# Fitting a helical minibinder to a DUF1904 protein

A site built largely from loops poses a mixed chemical problem. Exposed nonpolar side chains lie among charged groups and backbone amides, and a binder must cover the former without leaving the latter short of water or partners. Such a site is found on the DUF1904 domain-containing protein of Fictibacillus arsenicus, approached here by a 65-residue minibinder. Every structure below is computed, and every verdict on binding is a prediction drawn from the modelled interface rather than a measurement.

Target sequence: MPFIRFTGFNRETLEIFAPSLIEKIATIANIQKDTIKLELHKTEPLTQSPPSIEILIFPRDQQTFDSLSSLIYEILSKYGYTNVHIFFQLLSPLLYYKNGVSIDESIYFKKFNS

Starting binder: MSIADIDEDVLEDLNQDYLLELFFELVDEAKSASGSERERYRRAFRRFRRVIRRNFAAWRARQAQ

In silico complex, binder last:
Amino acid sequence: MPFIRFTGFNRETLEIFAPSLIEKIATIANIQKDTIKLELHKTEPLTQSPPSIEILIFPRDQQTFDSLSSLIYEILSKYGYTNVHIFFQLLSPLLYYKNGVSIDESIYFKKFNS
Amino acid sequence: MSIADIDEDVLEDLNQDYLLELFFELVDEAKSASGSERERYRRAFRRFRRVIRRNFAAWRARQAQ
Repeated sequence: MPFIRFTGFNRETLEIFAPSLIEKIATIANIQKDTIKLELHKTEPLTQSPPSIEILIFPRDQQTFDSLSSLIYEILSKYGYTNVHIFFQLLSPLLYYKNGVSIDESIYFKKFNS
Repeated sequence: MSIADIDEDVLEDLNQDYLLELFFELVDEAKSASGSERERYRRAFRRFRRVIRRNFAAWRARQAQ
């Protein structure tokens, strides 16, 4: 599920380390790598802004977030990104819809419950 | 082995991201199911829902401490 949004990064550099990053995130979060969405967000900063990484993810233990942030920074520092802000936006699994379906959305349960 | 056959105790050991991925795969698998399998899939959906909701409630309780 996770969406990982990079702001203030060079596309060419991101493409170089993305495969390694995806593999290691999948291992730490115990998810399939095909579910990890890496996005480059192009912005026009109005103030000085460090490179930042916003990670949209379901709730996990704090140790998982600590391990993810440490891994991501370790990889990024090898490519010269040593002033990076990483933060997590926690999503409710009850409010996550795929093609109009969630675990509580009755559209699919009506089809199978009737 | 079908996703519909996964026992609740196995689901309870999985993280929430993986549970939701399996749940959506279960939804897709159910689209091909025969009418005779409808109750089997209903039970599977209820198991997934129960575990996912329980995990989220437990996490919320930990954040309140």

The binder meets the target mainly through its second and third helices. Each design is made from, and compared with, the best one so far, called the baseline.

## 1. p.Ala30Phe/p.Lys31Tyr

With p.Ala30Phe/p.Lys31Tyr, predicted binding deteriorates relative to the baseline. On helix 2, Ala30 originally rests against target Phe112, and Lys31 against target Tyr108. The variant has no reliable pose. Two added rings may crowd these aromatic neighbours, but neither substitution can be blamed alone, and both are dropped.

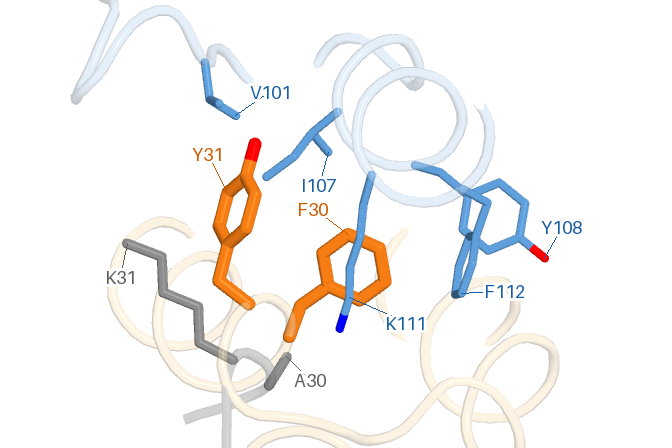
The p.Ala30Phe/p.Lys31Tyr sites near target Tyr108 and Phe112, with old side chains gray, new ones orange and target residues blue. Throughout, dashed lines are the polar contacts of just the one model drawn; the text counts only contacts that most of the models share.

## 2. p.Gln16Arg

The binder bearing p.Gln16Arg is predicted to underperform the baseline. Gln16, early in helix 2, lies against target Pro93, whereas the arginine variant cannot be placed with confidence. A longer, charged side chain may be ill suited to this nonpolar contact. Glutamine stays.

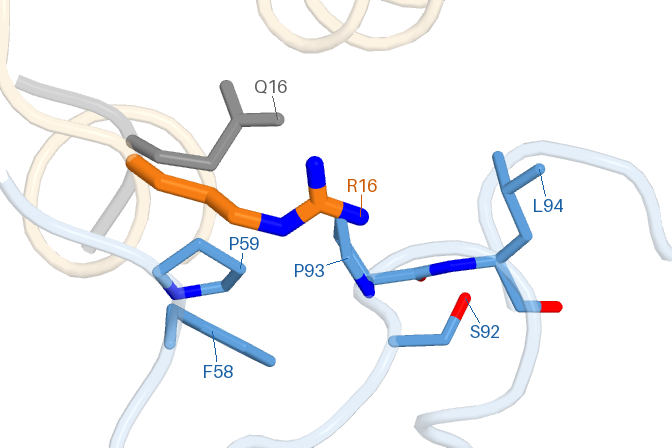
The p.Gln16Arg variant laid onto the earlier pose, beside target Phe58, Pro59 and Pro93.

## 3. p.Phe23Tyr

Here p.Phe23Tyr is examined, and it diminishes predicted binding. Phe23 of helix 2 covers target Ser102 and Ile103; with tyrosine, the binding geometry becomes uncertain. The added hydroxyl may lose its water without finding a hydrogen-bond partner. Phenylalanine is retained.

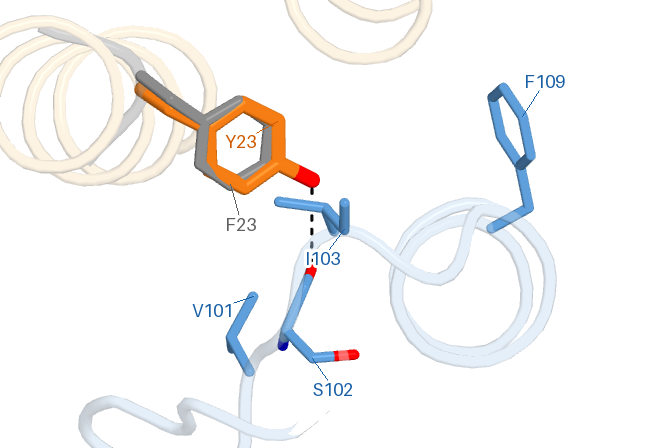
The p.Phe23Tyr substitution with target Val101, Ser102, Ile103 and Phe109.

## 4. p.Asp17Val/p.Trp59Tyr

Checked in silico, p.Asp17Val/p.Trp59Tyr looks like a downgrade. Asp17 of helix 2 forms a salt bridge with target Arg60 and touches Ile31 and Phe58, while Trp59 of helix 3 covers target Pro59 and Leu90. No dependable complex emerges for the variant. Loss of the charge, the smaller ring or both could be responsible, and the pair is discarded.

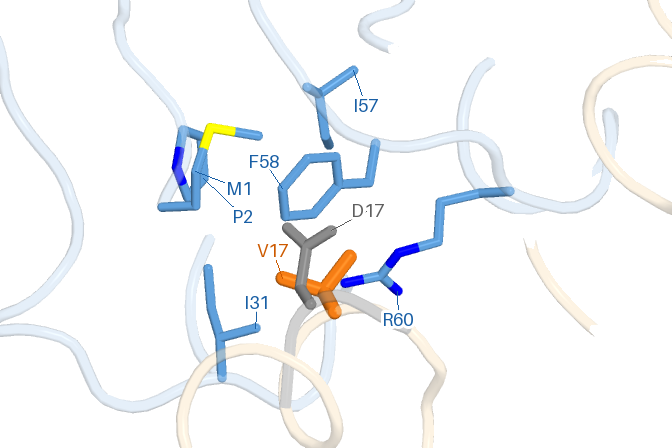
The p.Asp17Val substitution laid onto the earlier pose, near target Ile31, Phe58 and Arg60.

## 5. p.Phe23Trp

For p.Phe23Trp, computed binding deteriorates against the baseline. The contact with target Ser102 and Ile103 again gives way to an uncertain pose. Since tyrosine and tryptophan both enlarge the side chain, limited room is a plausible common explanation. Phe23 stays.

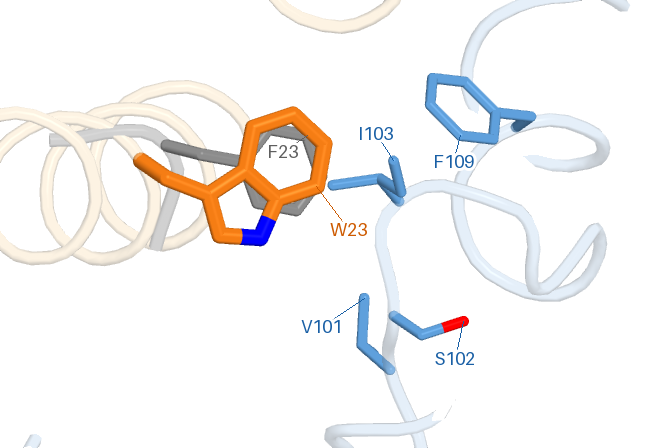
The p.Phe23Trp variant laid onto the earlier pose, beside target Ser102 and Ile103.

## 6. p.Phe56Tyr/p.Arg62Ile

The binder bearing p.Phe56Tyr/p.Arg62Ile is predicted to perform much like the baseline. On helix 3, Tyr56 keeps the phenylalanine's contacts with target Pro59, Ser92, Pro93 and Leu94. Ile62 gives up a salt bridge to target Asp61 and finds no lasting partner, while binder Leu20 trades target Pro93 for Tyr96. The bridge appears dispensable, although opposing effects could cancel. Neither substitution is adopted from this design.

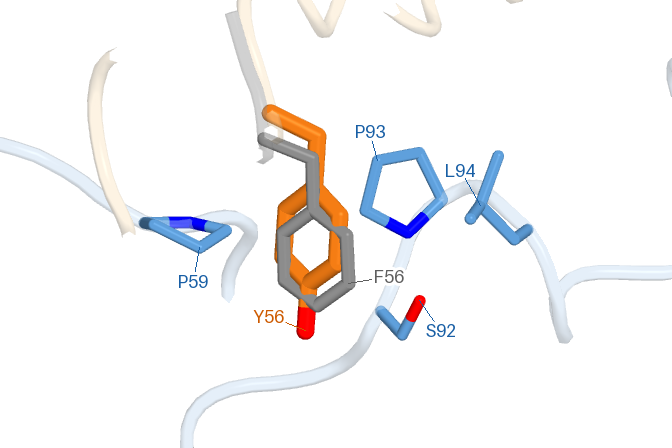
The p.Phe56Tyr substitution with target Pro59, Ser92, Pro93 and Leu94.

## 7. p.Phe24Trp/p.Arg42Tyr

Here p.Phe24Trp/p.Arg42Tyr is examined, and predicted binding is essentially unaffected. Trp24 on helix 2 preserves the packing against target Tyr96 and Lys98 and adds a hydrogen bond to the Val101 backbone. On helix 3, Tyr42 leans on target Phe109, replacing the arginine's packing and backbone hydrogen bond with Phe112. The exchanges bring no evident net benefit, so the baseline stands.

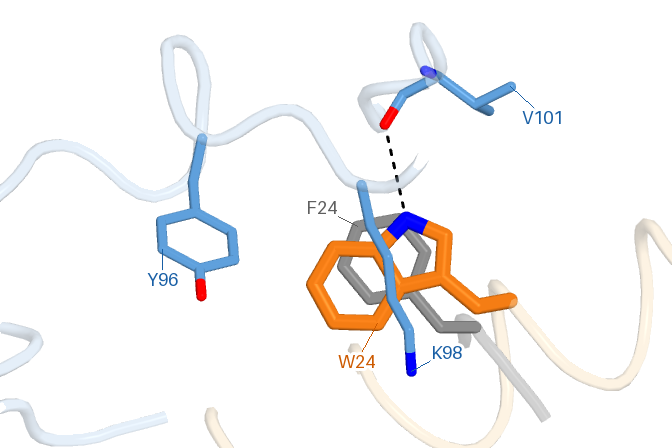
The p.Phe24Trp substitution with target Tyr96, Lys98 and Val101.

## 8. p.Arg49Met

Checked in silico, p.Arg49Met looks like a step down. Arg49 of helix 3 forms a salt bridge with target Asp104, and the variant lacks a convincing pose. Methionine offers a long side chain without charge, which suggests that the arginine's charged tip matters. Arginine is kept.

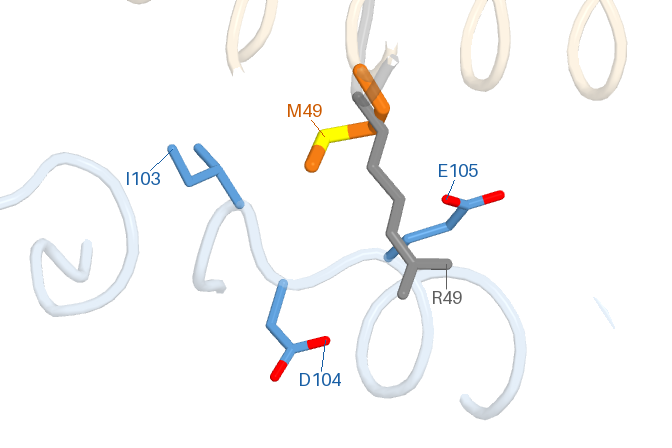
The p.Arg49Met substitution with target Ile103, Asp104 and Glu105.

## 9. p.Phe45Leu

With p.Phe45Leu, predicted binding deteriorates relative to the baseline. Phe45 of helix 3 nestles against target Phe109 and Phe112, but the leucine variant has no trustworthy placement. In this baseline, a smaller aliphatic group may be unable to span both rings. The substitution is set aside.

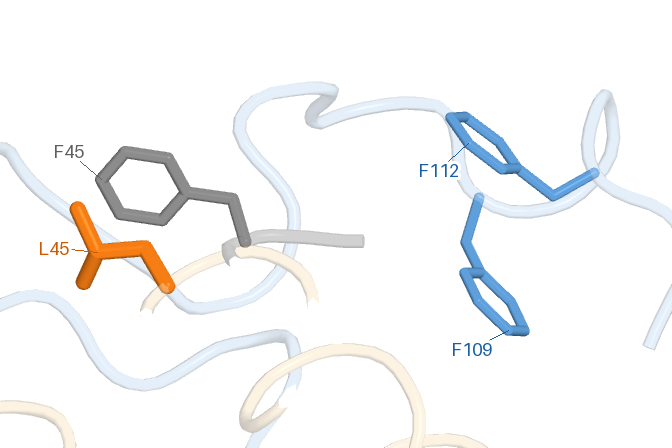
The p.Phe45Leu substitution with target Phe109 and Phe112.

## 10. p.Ile52Lys

The binder bearing p.Ile52Lys is expected to underperform the baseline. Ile52 of helix 3 makes a hydrophobic contact with target Ile103; with lysine, the complex is poorly defined. The likely cost is stripping water from a charge in nonpolar surroundings. Isoleucine remains.

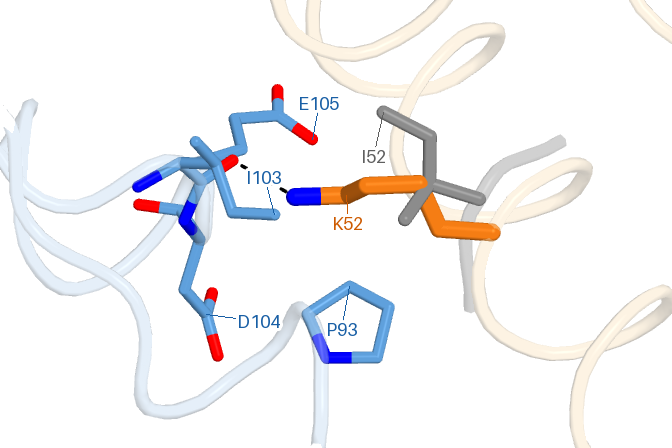
The p.Ile52Lys substitution with target Pro93, Ile103, Asp104 and Glu105.

## 11. p.Arg42Ala

Here p.Arg42Ala is examined, and it leaves computed binding about the same. Alanine loses the packing and backbone hydrogen bond with target Phe112 and makes no persistent contact of its own. Those interactions therefore seem to contribute little. The baseline is unchanged.

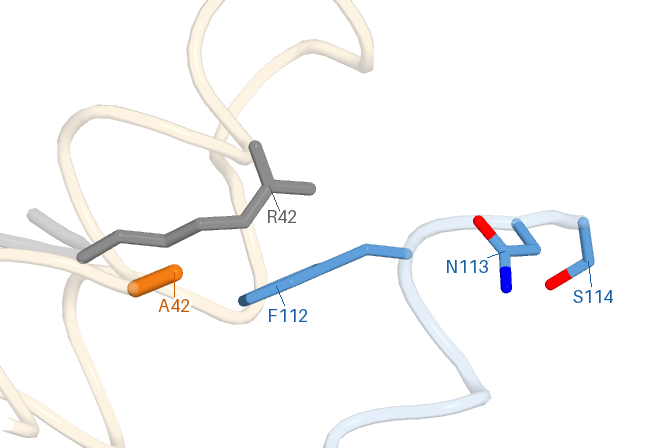
The p.Arg42Ala substitution with target Phe112, Asn113 and Ser114.

## 12. p.Arg42Asp

Checked in silico, p.Arg42Asp looks like a downgrade. No reliable pose is found, and losing the contact with target Phe112 is an insufficient explanation, since alanine loses it too. Aspartate may be repelled by the target's nearby C-terminus, or may destabilize helix 3. Arg42 stays.

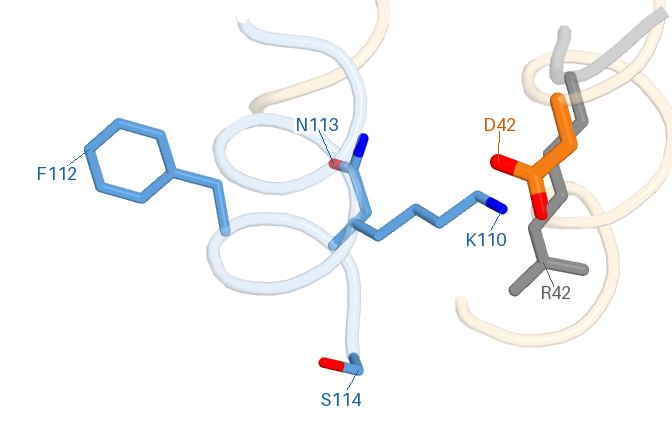
The p.Arg42Asp substitution with target Lys110, Phe112, Asn113 and Ser114.

## 13. p.Arg53Lys/p.Phe56Tyr

With p.Arg53Lys/p.Phe56Tyr, predicted binding improves greatly over the baseline. On helix 3, Lys53 lies along target Leu94 and Ile103 in place of the arginine's salt bridge to Asp104. Tyr56 retains the contacts with target Pro59, Ser92, Pro93 and Leu94.

Contacts on helix 2 also change. Gln16 moves from target Pro93 to Phe58, and binder Leu20 also leaves Pro93. Binder Asp17 exchanges target Ile31 for Met1 and gains a hydrogen bond to the Phe58 backbone. The gain may thus reflect a broader reseating. Design 6 hints that Tyr56 is insufficient alone, but neither substitution is tested in isolation. Both enter the new baseline.

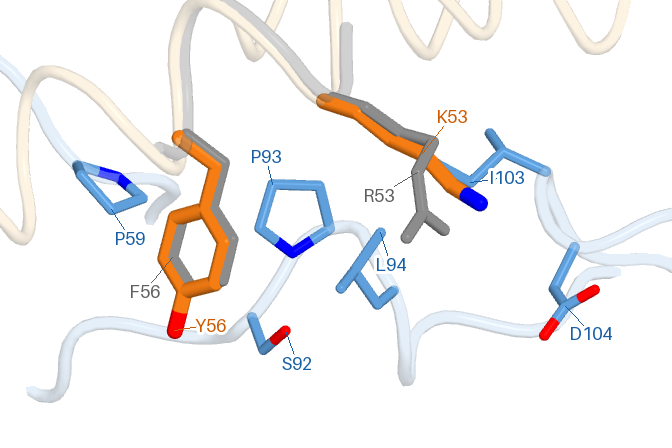
The p.Arg53Lys/p.Phe56Tyr substitutions with target Pro59, Pro93, Leu94, Ile103 and Asp104.

## 14. p.Arg49Gln

The binder bearing p.Arg49Gln is predicted to underperform the baseline by a wide margin. Arg49 now touches target Ile103 and forms a salt bridge with Glu105. Glutamine keeps the Ile103 contact and hydrogen-bonds to its backbone, but loses Glu105. Binder Asp17 also loses target Met1 and its hydrogen bond to Phe58, and binder Lys53 parts from Ile103. Together with design 8, this suggests that neutral side chains cannot replace the positive charge. Arg49 is retained.

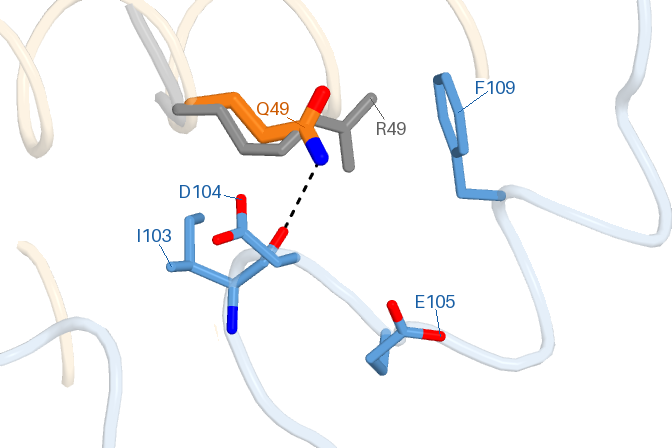
The p.Arg49Gln substitution with target Ile103, Asp104, Glu105 and Phe109.

## 15. p.Phe45Leu

Here p.Phe45Leu is examined on the current baseline, and predicted binding is largely unaffected. Phe45 now contacts only target Phe112, and leucine merely grazes Tyr108. Elsewhere, binder Phe24 reaches target Ser102, and binder Lys53 forms a salt bridge with target Asp104. The contrast with design 9 suggests that the ring matters less once it engages fewer partners: a substitution's effect depends on its background. Phe45 stays.

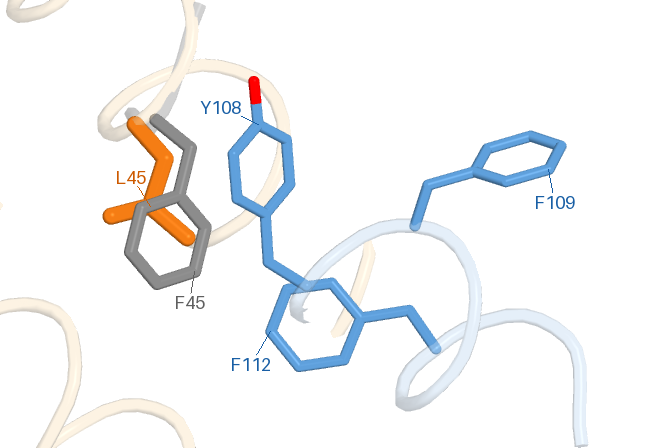
The p.Phe45Leu substitution with target Tyr108, Phe109 and Phe112.

## 16. p.Glu21Asp

Checked in silico, p.Glu21Asp looks like an upgrade. In the baseline, Glu21 of helix 2 simply touches target Thr35. Aspartate contacts both Thr35 and Met1, hydrogen-bonding to the former and to the backbone of the latter. Binder Tyr18 gains target Ile31 and Gln32, and binder Lys53 pairs with target Asp104. With one methylene fewer, the carboxylate is probably better positioned and has less flexibility to lose. Asp21 is carried forward.

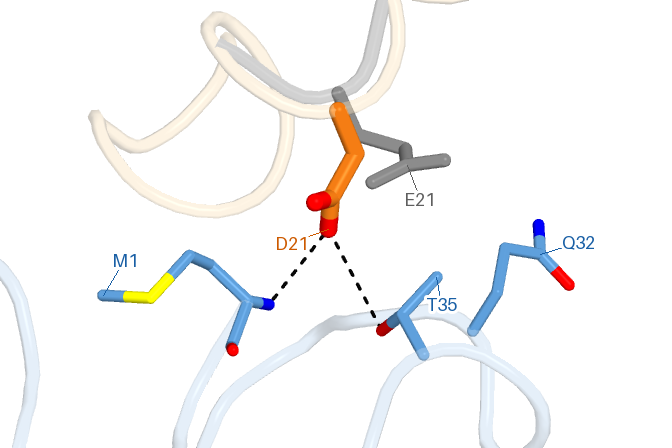
The p.Glu21Asp substitution with target Met1, Gln32 and Thr35.

## 17. p.Leu20Met

With p.Leu20Met, predicted binding improves relative to the baseline. Leu20 of helix 2 touches only target Phe58, whereas methionine also reaches Pro93, Tyr96 and Ile103. Its longer, unbranched side chain appears to fill a hydrophobic space that leucine covers only partly. Met20 is adopted.

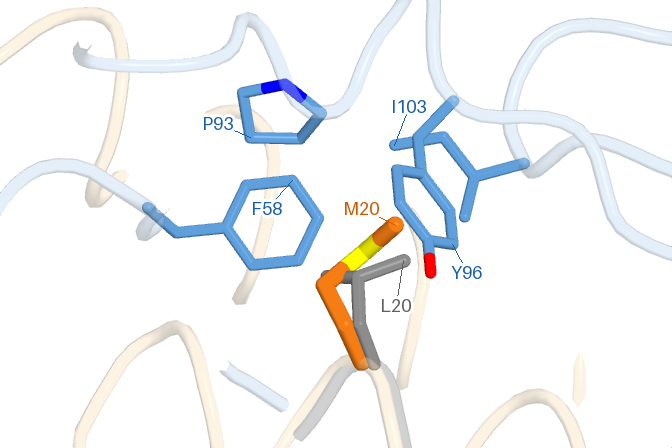
The p.Leu20Met substitution with target Phe58, Pro93, Tyr96 and Ile103.

## What the target wants from a binder

The best design overall carries p.Leu20Met/p.Glu21Asp/p.Arg53Lys/p.Phe56Tyr. Its interface is confidently modelled, and its predicted binding is far better than that of the starting binder.

Final binder: MSIADIDEDVLEDLNQDYLMDLFFELVDEAKSASGSERERYRRAFRRFRRVIKRNYAAWRARQAQ

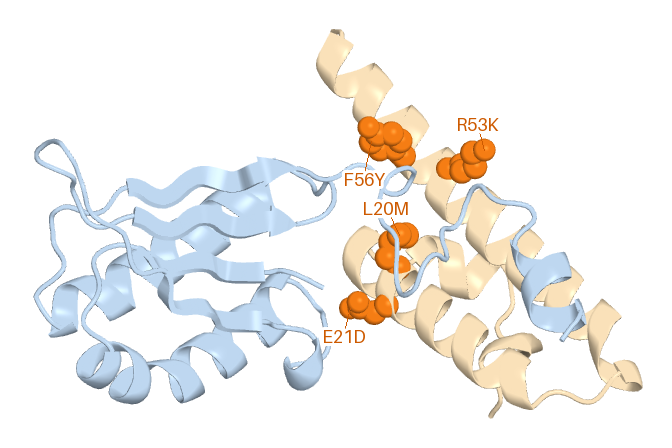
The whole final complex, with the target pale blue, the binder pale orange and side chains that differ from the start as orange spheres.

The predictions favor a closely fitted hydrophobic centre. A flexible methionine at binder position 20 reaches among target Phe58, Pro93, Tyr96 and Ile103, while phenylalanine at 23 and isoleucine at 52 also cover Ile103. Aromatic residues extend this surface, with position 24 against target Tyr96 and Lys98, and positions 56 and 59 around target Pro59.

Around that centre, they favor well-placed polar groups. Binder Asp17 pairs with target Arg60, and the short Asp21 hydrogen-bonds to target Met1 and Thr35. Binder Lys53, favored together with Tyr56, combines packing against target Leu94 with a salt bridge to Asp104. Arginine is preferred at 49, although it has no steady contact in the final model, so its role there remains unexplained.

The predictions disfavor larger rings at 23, paired aromatics at 30 and 31, arginine at 16, lysine at 52, methionine or glutamine at 49, and valine at 17 combined with tyrosine at 59. Position 42 tolerates alanine but not aspartate, and phenylalanine is the safer choice at 45, where tolerance of leucine depends on the rest of the interface.